# Nanobody edits against a Brevibacillus thioredoxin family protein

Target, a thioredoxin family protein from Brevibacillus: MPDEQEKNTLMVFTNDMCGTCKHVITELDHVKRHYTDLRIIVVSSPIYYEEGLQVPDGVHLIRSDELMNTYLIHSVPTAMLIDREGIILATQSVSSYENIMDMIGLSAEKVS

Starting nanobody, numbered sequentially rather than by an antibody scheme: EVQLVESGGGLVQAGGSLRLSCVASGIGANLDFMAWYRQPPGNERDWVATILFGRAVLADSVKGRFTVSRDNAKNTLYLQMNSLEPEDTATYYCWDWDRDIWGQGTLVTVSS

Here is the predicted structure of the unmutated complex.
């Protein structure tokens, strides 16, 4: 299968009780519009489940403590940029669209 | 254009098993970033399982009962469902979230 484009993945680790997480989630549409070839996943802890949590169209929502444990996430919200092969390019606490955009921009400079 | 066709749904007694298939056709389909969702009658669509970087991640409600696998030669994503319970009754969808494409769904009905 041809891969039309090598795409990075942005993982945003959250929980439903976290107000900053909810703010960041609403801004992921902005990130997706800027980086149209970026895969975006929100990983939310199922322990703090709240009905009605929504993510922007095209963003994948996973409710899994397994992924948080796998990536050693101890605080939320945390953003993680991962390349197509699963290599972590950056991990950073975030509170805003600007934090996410800065992380992605700096990671592109380091990789290129 | 990528198209997804689910199959394998049907009526099964509680405690039974079903295997769902999602066949991806078309140029550019990528099984590494696909997911299973389900929509119970009268309810919202819920995430069930994802293949992510070659690893299966499952919702807590189905861990130990469901497994996800893929066959890249056939461009097919599978959902093996064991120990089915009436609350597993739903229309099951596969989703190529890389391309934001959904299948038509396959109905699973679990009777007591």

All structures and outcomes here are computed predictions, untested by experiment.

## The three CDR loops

Would F53L with D98S be a step backward for this binder? Its Phe53, in CDR2, rests against target Thr9, Ile82 and Gly86. Its Asp98, in CDR3, forms salt bridges with target Lys7 and Arg39.

Result: Yes, predicted binding worsens sharply, and no reliable complex emerges. Losing the ring, the negative charge or both could be responsible. The starting design remains the running best.

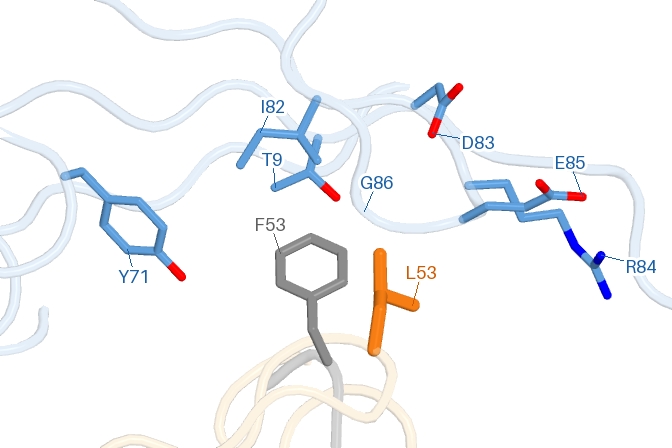
F53L near target Thr9, Ile82 and Gly86, with the old side chain gray, the new one orange and target residues blue. Only one of the repeated predictions is pictured each time, with dashes for its possible hydrogen bonds; the text goes by what most predictions agree on, which may be fewer bonds.

Is binding lost in the model with N30L and D100S? The binder's Asn30 (CDR1) only grazes target Arg39, and its Asp100 (CDR3) grazes target Gly58.

Result: No, predicted binding is preserved, though the edits are not kept. Neither new residue makes steady contact. The binder's Tyr37 and Thr50 lose their hydrogen bonds to target His60, while its Phe53 and Trp97 gain contacts, which may compensate.

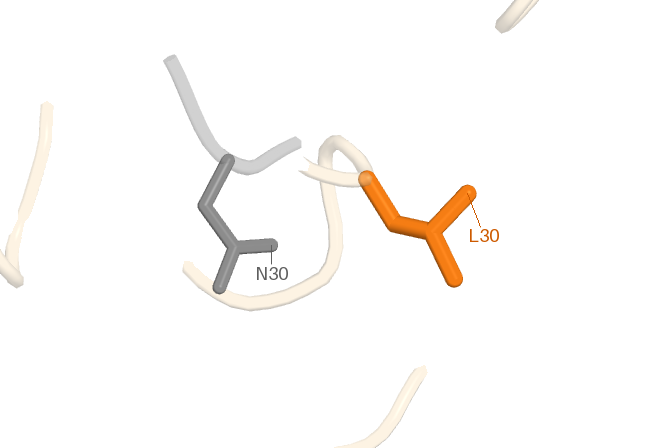
N30L, with the old binder laid onto the new pose and no target residue close enough to draw.

Is the I27Y, F33L variant predicted to bind less well than the running best? In the binder's CDR1, Ile27 brushes target Met1, and Phe33 lies against target Arg39.

Result: No, comparable binding is predicted, and the running best stands. The binder's Tyr27 only brushes target Glu4, while its Leu33 still meets Arg39. A sizeable hydrophobic side chain seems sufficient at 33, even without a ring.

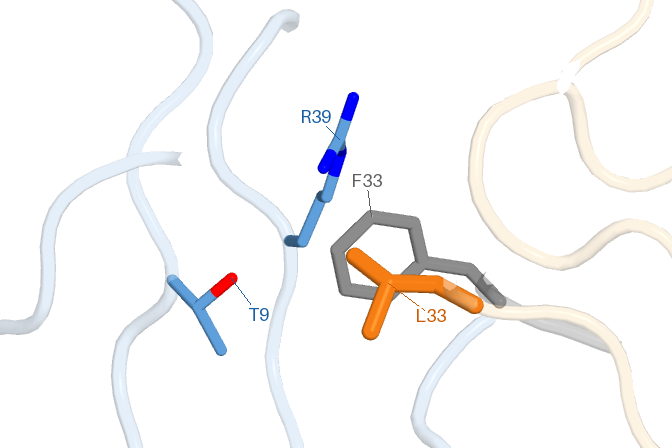
F33L beside target Thr9 and Arg39.

## The tip of CDR2

Would L52I with F53Y likely compromise the binder's predicted hold? Its Leu52 touches target Met11 and Ile41, and its Phe53 touches target Thr9, Ile82 and Gly86.

Result: Unlikely; the predicted hold tightens, and this variant becomes the running best. The binder's Ile52 keeps only Met11. Its Tyr53 retains the ring's contacts, adds target Arg84 and Glu85, and hydrogen-bonds to target Thr9 and the Asp83 backbone. The hydroxyl plausibly anchors the ring among these polar groups, although the two edits are not separated.

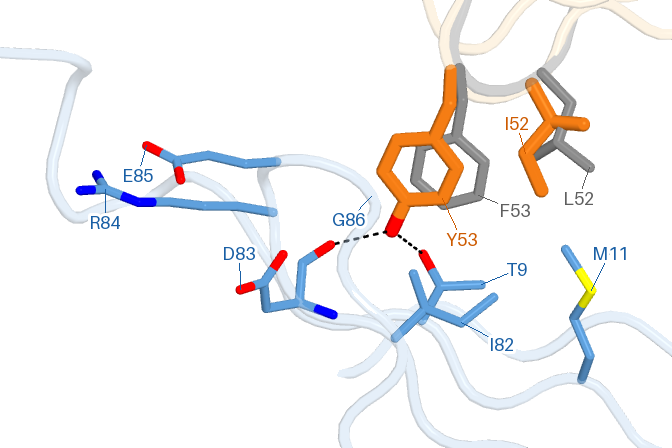
F53Y and L52I near target Thr9, Met11 and the stretch from Ile82 to Gly86.

Would N30L with Y53Q set this binder back? Its Asn30 has no steady contact, while its Tyr53 bonds to target Thr9 and Asp83 and lies along the neighboring loop.

Result: Yes, predicted binding worsens greatly and the pose shifts. The binder's Leu30 grazes target Gln5. Its Gln53 bonds to the target Arg84 backbone but loses Thr9, Ile82 and Asp83. Since N30L was tolerated earlier, the likelier cause is that a flexible amide cannot replace the ring. Neither edit is kept.

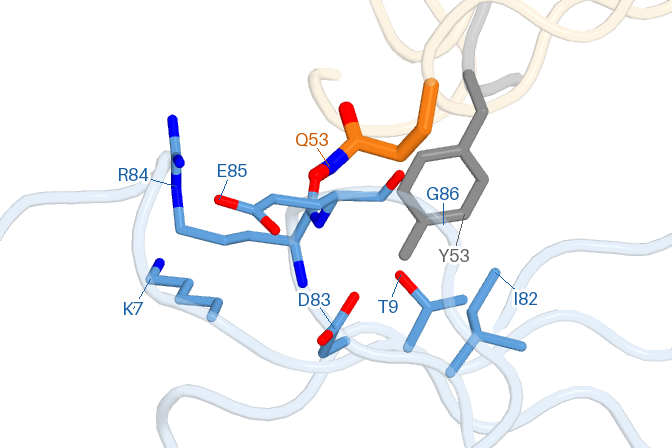
Y53Q near target Thr9, Ile82, Asp83 and Arg84.

## Facing the target's His60 strand and adjoining helix

Is modelled binding lost with V57I and W97L? The binder's Val57 (CDR2) touches Leu67 in a target helix, and its Trp97 (CDR3) lies against target Arg39 and His60.

Result: No, predicted binding improves, and both edits enter the running best. The binder's Ile57 adds target Glu66. Its Leu97 keeps both contacts, adds target Ile41 and makes a backbone hydrogen bond to His60. A smaller side chain may let the main chain approach that strand. The salt bridge from binder Lys63 to Glu66 disappears, so it seems dispensable.

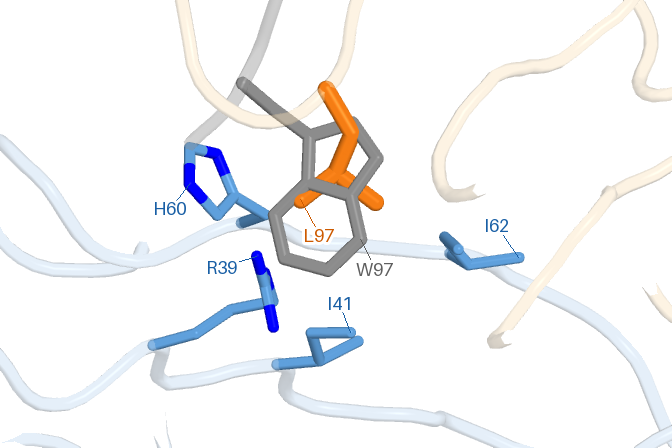
W97L among target Arg39, Ile41, His60 and Ile62.

Is weaker binding predicted for I57V with L97I? The binder's Ile57 touches target Glu66 and Leu67, and its Leu97 touches target Arg39, Ile41 and His60.

Result: No; better binding is predicted, and this becomes the running best. The restored Val57 also reaches target Thr70. The binder's Ile97 keeps only His60, including the backbone bond, so contacts alone do not explain the gain. With valine back, the net change across these two steps is W97I. Isoleucine's liking for an extended backbone may help it pair with the strand.

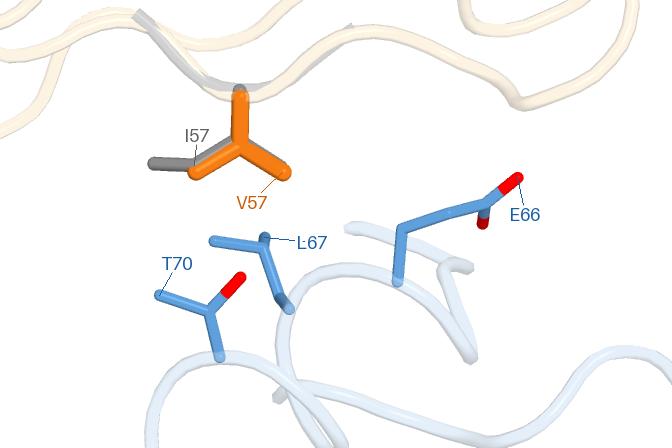
I57V against target Glu66, Leu67 and Thr70.

Would F33H with V57I likely compromise the modelled hold? The binder's Phe33 now lies against target Glu6 and Arg39, and its Val57 against target Glu66, Leu67 and Thr70.

Result: Yes, severely: the prediction finds no dependable pose, and the edits are dropped. Isoleucine at 57 appeared in an earlier improvement, so suspicion falls mainly on the more polar histidine at 33.

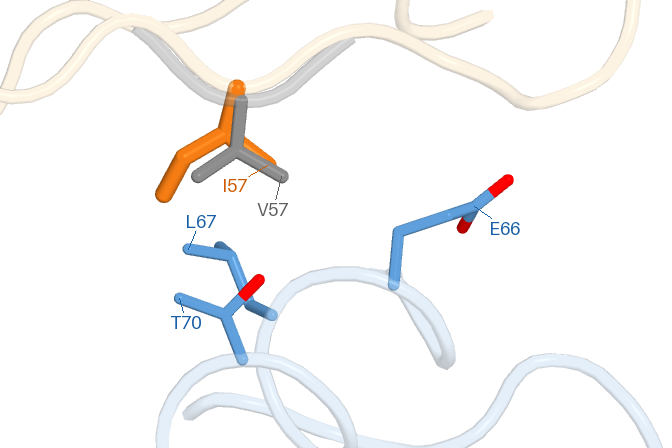
V57I near target Glu66, Leu67 and Thr70, with the variant laid onto the earlier design's pose.

Would V57W with L58N be a step backward? The binder's Val57 sits against the target helix, while its Leu58 only skims target Glu66.

Result: Yes, predicted binding worsens drastically, leaving no credible complex. Tryptophan may be too bulky for the space beside the helix, though L58N could contribute. The running best is unchanged.

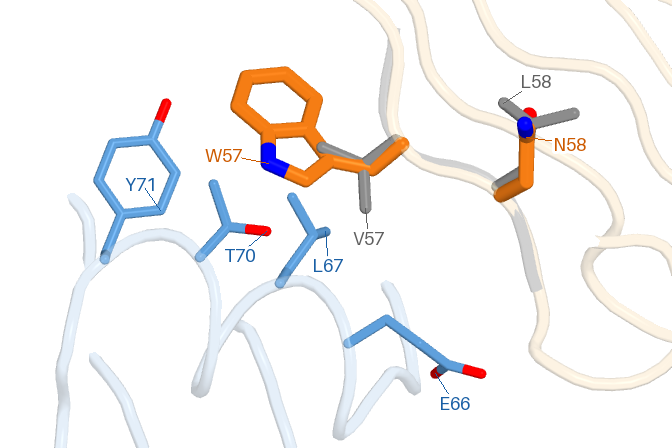
V57W and L58N near target Glu66, Leu67, Thr70 and Tyr71, with the variant laid onto the earlier design's pose.

## CDR1 beside Glu6 and Arg39

Is binding lost in the model with A29G and F33H? The binder's Ala29 has no steady partner, and its Phe33 touches target Glu6 and Arg39.

Result: Yes, predicted binding declines steeply, with no settled pose, and neither edit is kept. Glycine could loosen the loop, but a second collapse involving F33H suggests that a polar ring poorly replaces phenylalanine.

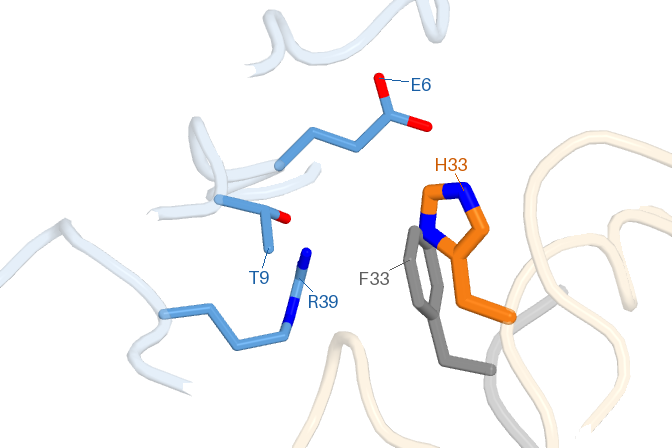
F33H near target Glu6, Thr9 and Arg39.

Would the F33V, V57L variant be expected to bind less well? The binder's Phe33 covers target Glu6 and Arg39, and its Val57 meets target Glu66, Leu67 and Thr70.

Result: Yes, far weaker binding is predicted, and the binder cannot be placed reliably. Valine may be too short at 33, where leucine was tolerated, or leucine's shape may fit poorly at 57. Both edits are discarded.

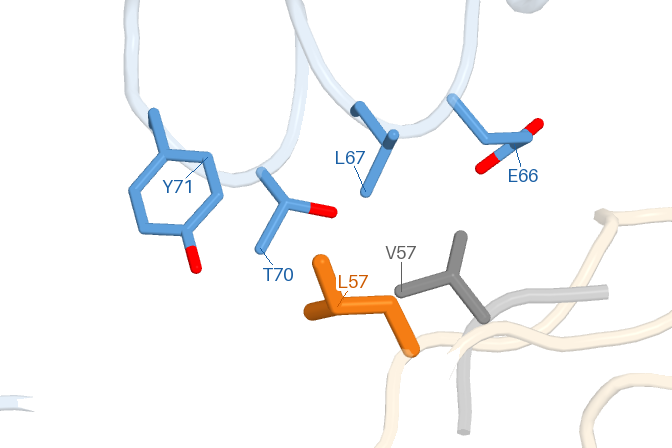
V57L beside target Glu66, Leu67, Thr70 and Tyr71.

Would G28Q with F33E likely compromise the computed hold? The binder's Gly28 makes no lasting contact, while its Phe33 rests on target Glu6 and Arg39.

Result: Yes, the predicted hold weakens greatly, with no trustworthy pose. Glutamate might pair with Arg39, but it removes hydrophobic surface and brings a like charge toward Glu6. Replacing glycine could also strain the loop. The running best stays.

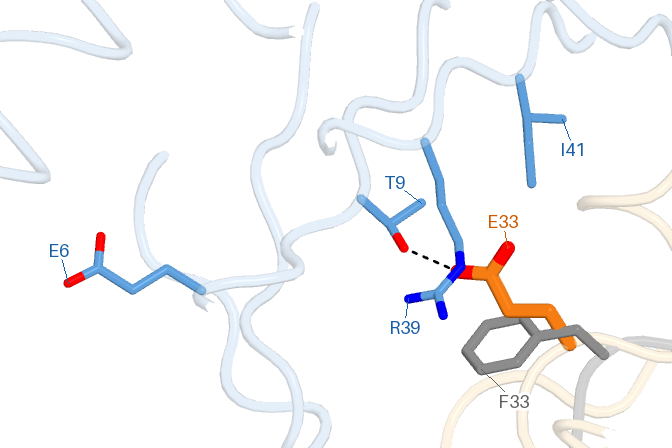
F33E near target Glu6, Thr9, Arg39 and Ile41.

## CDR2 and the target's Asp83 loop

Would Y53F with L58Y be a step backward? The binder's Tyr53 now hydrogen-bonds to target Thr9 and the backbones of target Lys7 and Asp83. Its Leu58 skims target Glu66.

Result: Yes, predicted binding worsens, and the edits are not kept. The binder's Phe53 still touches target Ile82, Glu85 and Gly86 but makes none of those bonds, and its Asn30 loses a hydrogen bond to target Glu6. Its Tyr58 remains peripheral, so the missing hydroxyl is the likelier cause.

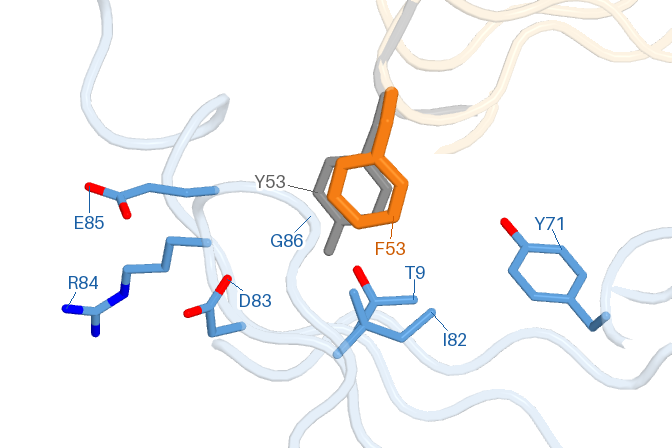
Y53F near target Thr9, Ile82, Asp83 and Gly86.

Is modelled binding lost with Y53L and D100H? The binder's Tyr53 spans target Thr9 and the Ile82 to Gly86 stretch, while its Asp100 grazes target His60.

Result: Yes, predicted binding declines sharply. The binder's Leu53 retains only Gly86. Its His100 settles against His60 and other contacts appear, but these apparently cannot replace both ring and hydroxyl. The running best stands.

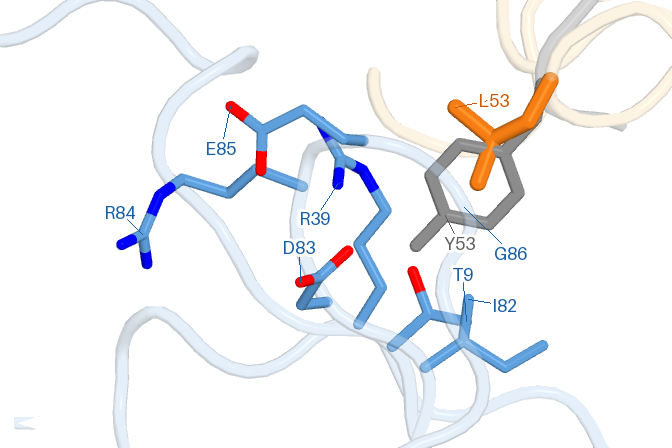
Y53L near target Thr9, Ile82 and Gly86.

Is weaker binding expected from T50Y with Y53Q? In the binder's CDR2, Thr50 touches target Leu67, and Tyr53 bonds to target Lys7, Thr9 and Asp83.

Result: Yes, much weaker binding is predicted, and neither edit is kept. The binder's Tyr50 adds target Ile62, but its Trp47 loses that contact, perhaps through crowding. Its Gln53 makes only glancing contacts, again suggesting that polarity without a ring is insufficient.

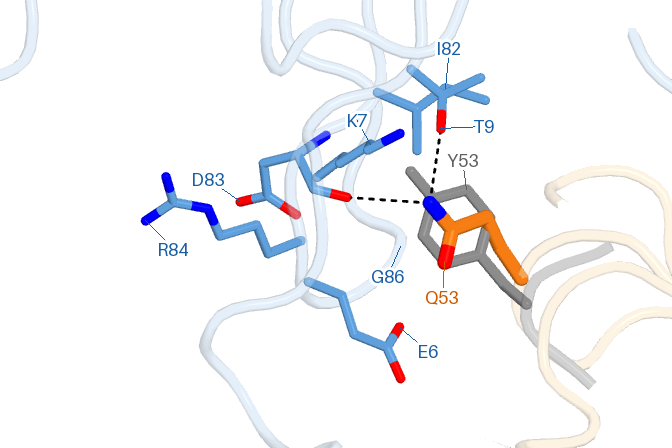
Y53Q near target Lys7, Thr9, Asp83 and Arg84.

## Around the target's Arg39

Would F33Q with T50K likely compromise the modelled hold? The binder's Phe33 touches target Glu6 and Arg39, and its Thr50 touches target Leu67.

Result: Yes, the predicted hold weakens drastically, and no convincing pose remains. Glutamine offers less hydrophobic surface, and lysine brings a charge toward a nonpolar patch. Either could explain the outcome, and both are dropped.

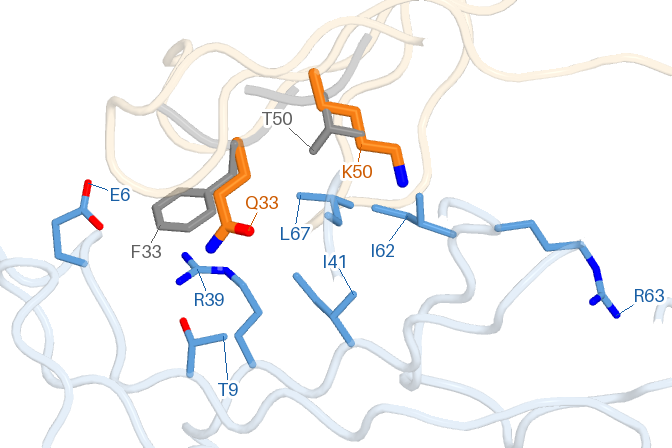
F33Q and T50K near target Glu6, Arg39, Ile62 and Leu67, with the variant laid onto the earlier design's pose.

Would R55H with D98T set the binder back? Its Arg55 (CDR2) has no steady contact, and its Asp98 forms a salt bridge with target Arg39.

Result: Yes, predicted binding worsens greatly, with no reliable complex. As with D98S, the charge that pairs with Arg39 is gone, making it the leading suspect, though Asp98 is never edited alone. The running best is unchanged.

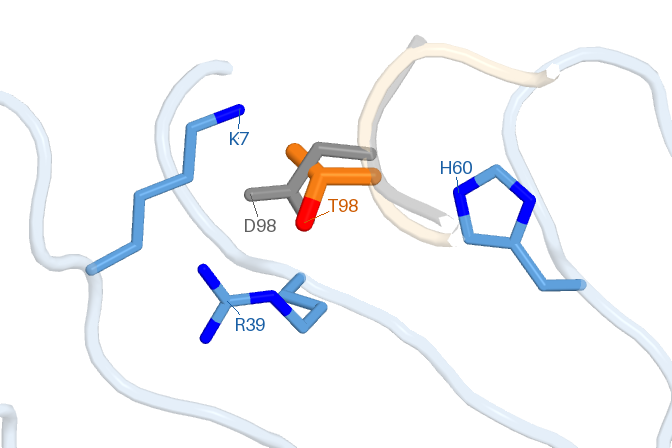
D98T near target Lys7, Arg39 and His60, with the variant laid onto the earlier design's pose.

Is binding lost in the model with F33K and L58S? The binder's Phe33 lies against target Glu6 and Arg39, and its Leu58 skims target Glu66.

Result: Yes, predicted binding declines steeply, and no dependable pose forms. Lysine could pair with Glu6 but may be repelled by Arg39, and L58S may add to the cost. Neither edit is kept.

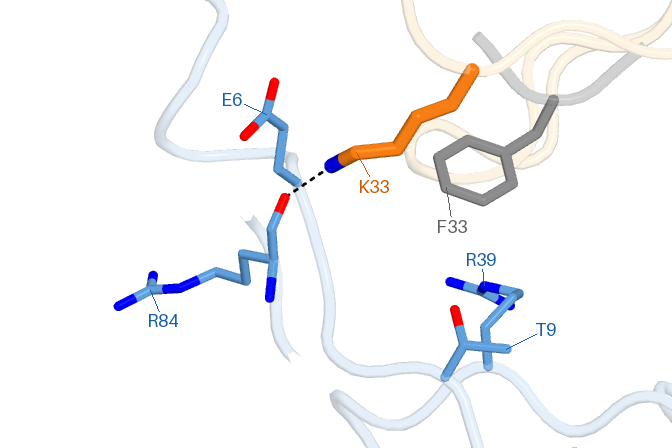
F33K near target Glu6, Thr9, Arg39 and Arg84.

## What this target wants from a binder

The overall best design carries L52I, F53Y and W97I. It has a confidently modelled interface and is predicted to bind far better than the starting nanobody.

Final sequence: EVQLVESGGGLVQAGGSLRLSCVASGIGANLDFMAWYRQPPGNERDWVATIIYGRAVLADSVKGRFTVSRDNAKNTLYLQMNSLEPEDTATYYCWDIDRDIWGQGTLVTVSS

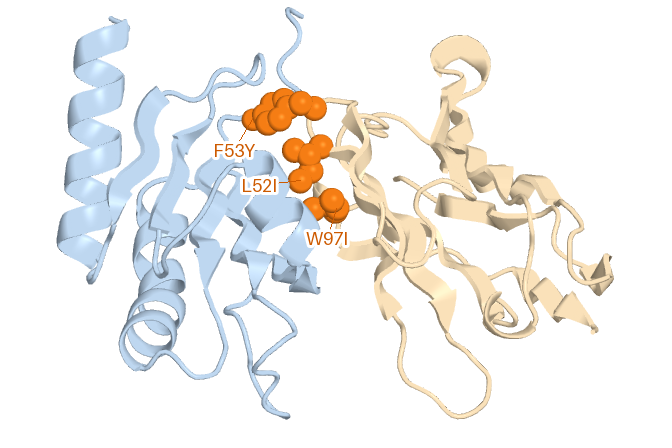
The whole final complex, with the target pale blue, the binder pale orange and side chains that differ from the start as orange spheres.

The predictions favor tyrosine at binder position 53, with its ring against target Thr9 and the Ile82 to Gly86 stretch and its hydroxyl available for hydrogen bonds. At 97 they favor isoleucine over leucine or tryptophan, with the backbone bonded to target His60. They also favor a sizeable hydrophobic residue at 33 and aspartate at 98, both against target Arg39. Compact residues, Thr50 and Val57, suit the helix around target Leu67, while the binder's Trp47 and Trp95, never edited, rest on target Ile62.

The predictions argue against leucine or glutamine at 53, small, polar or charged residues at 33, losing the charge at 98, and long or bulky side chains at 50 and 57. Because every variant pairs two edits, these cautions are firmest at 33 and 53, where the pattern recurs with several different partners.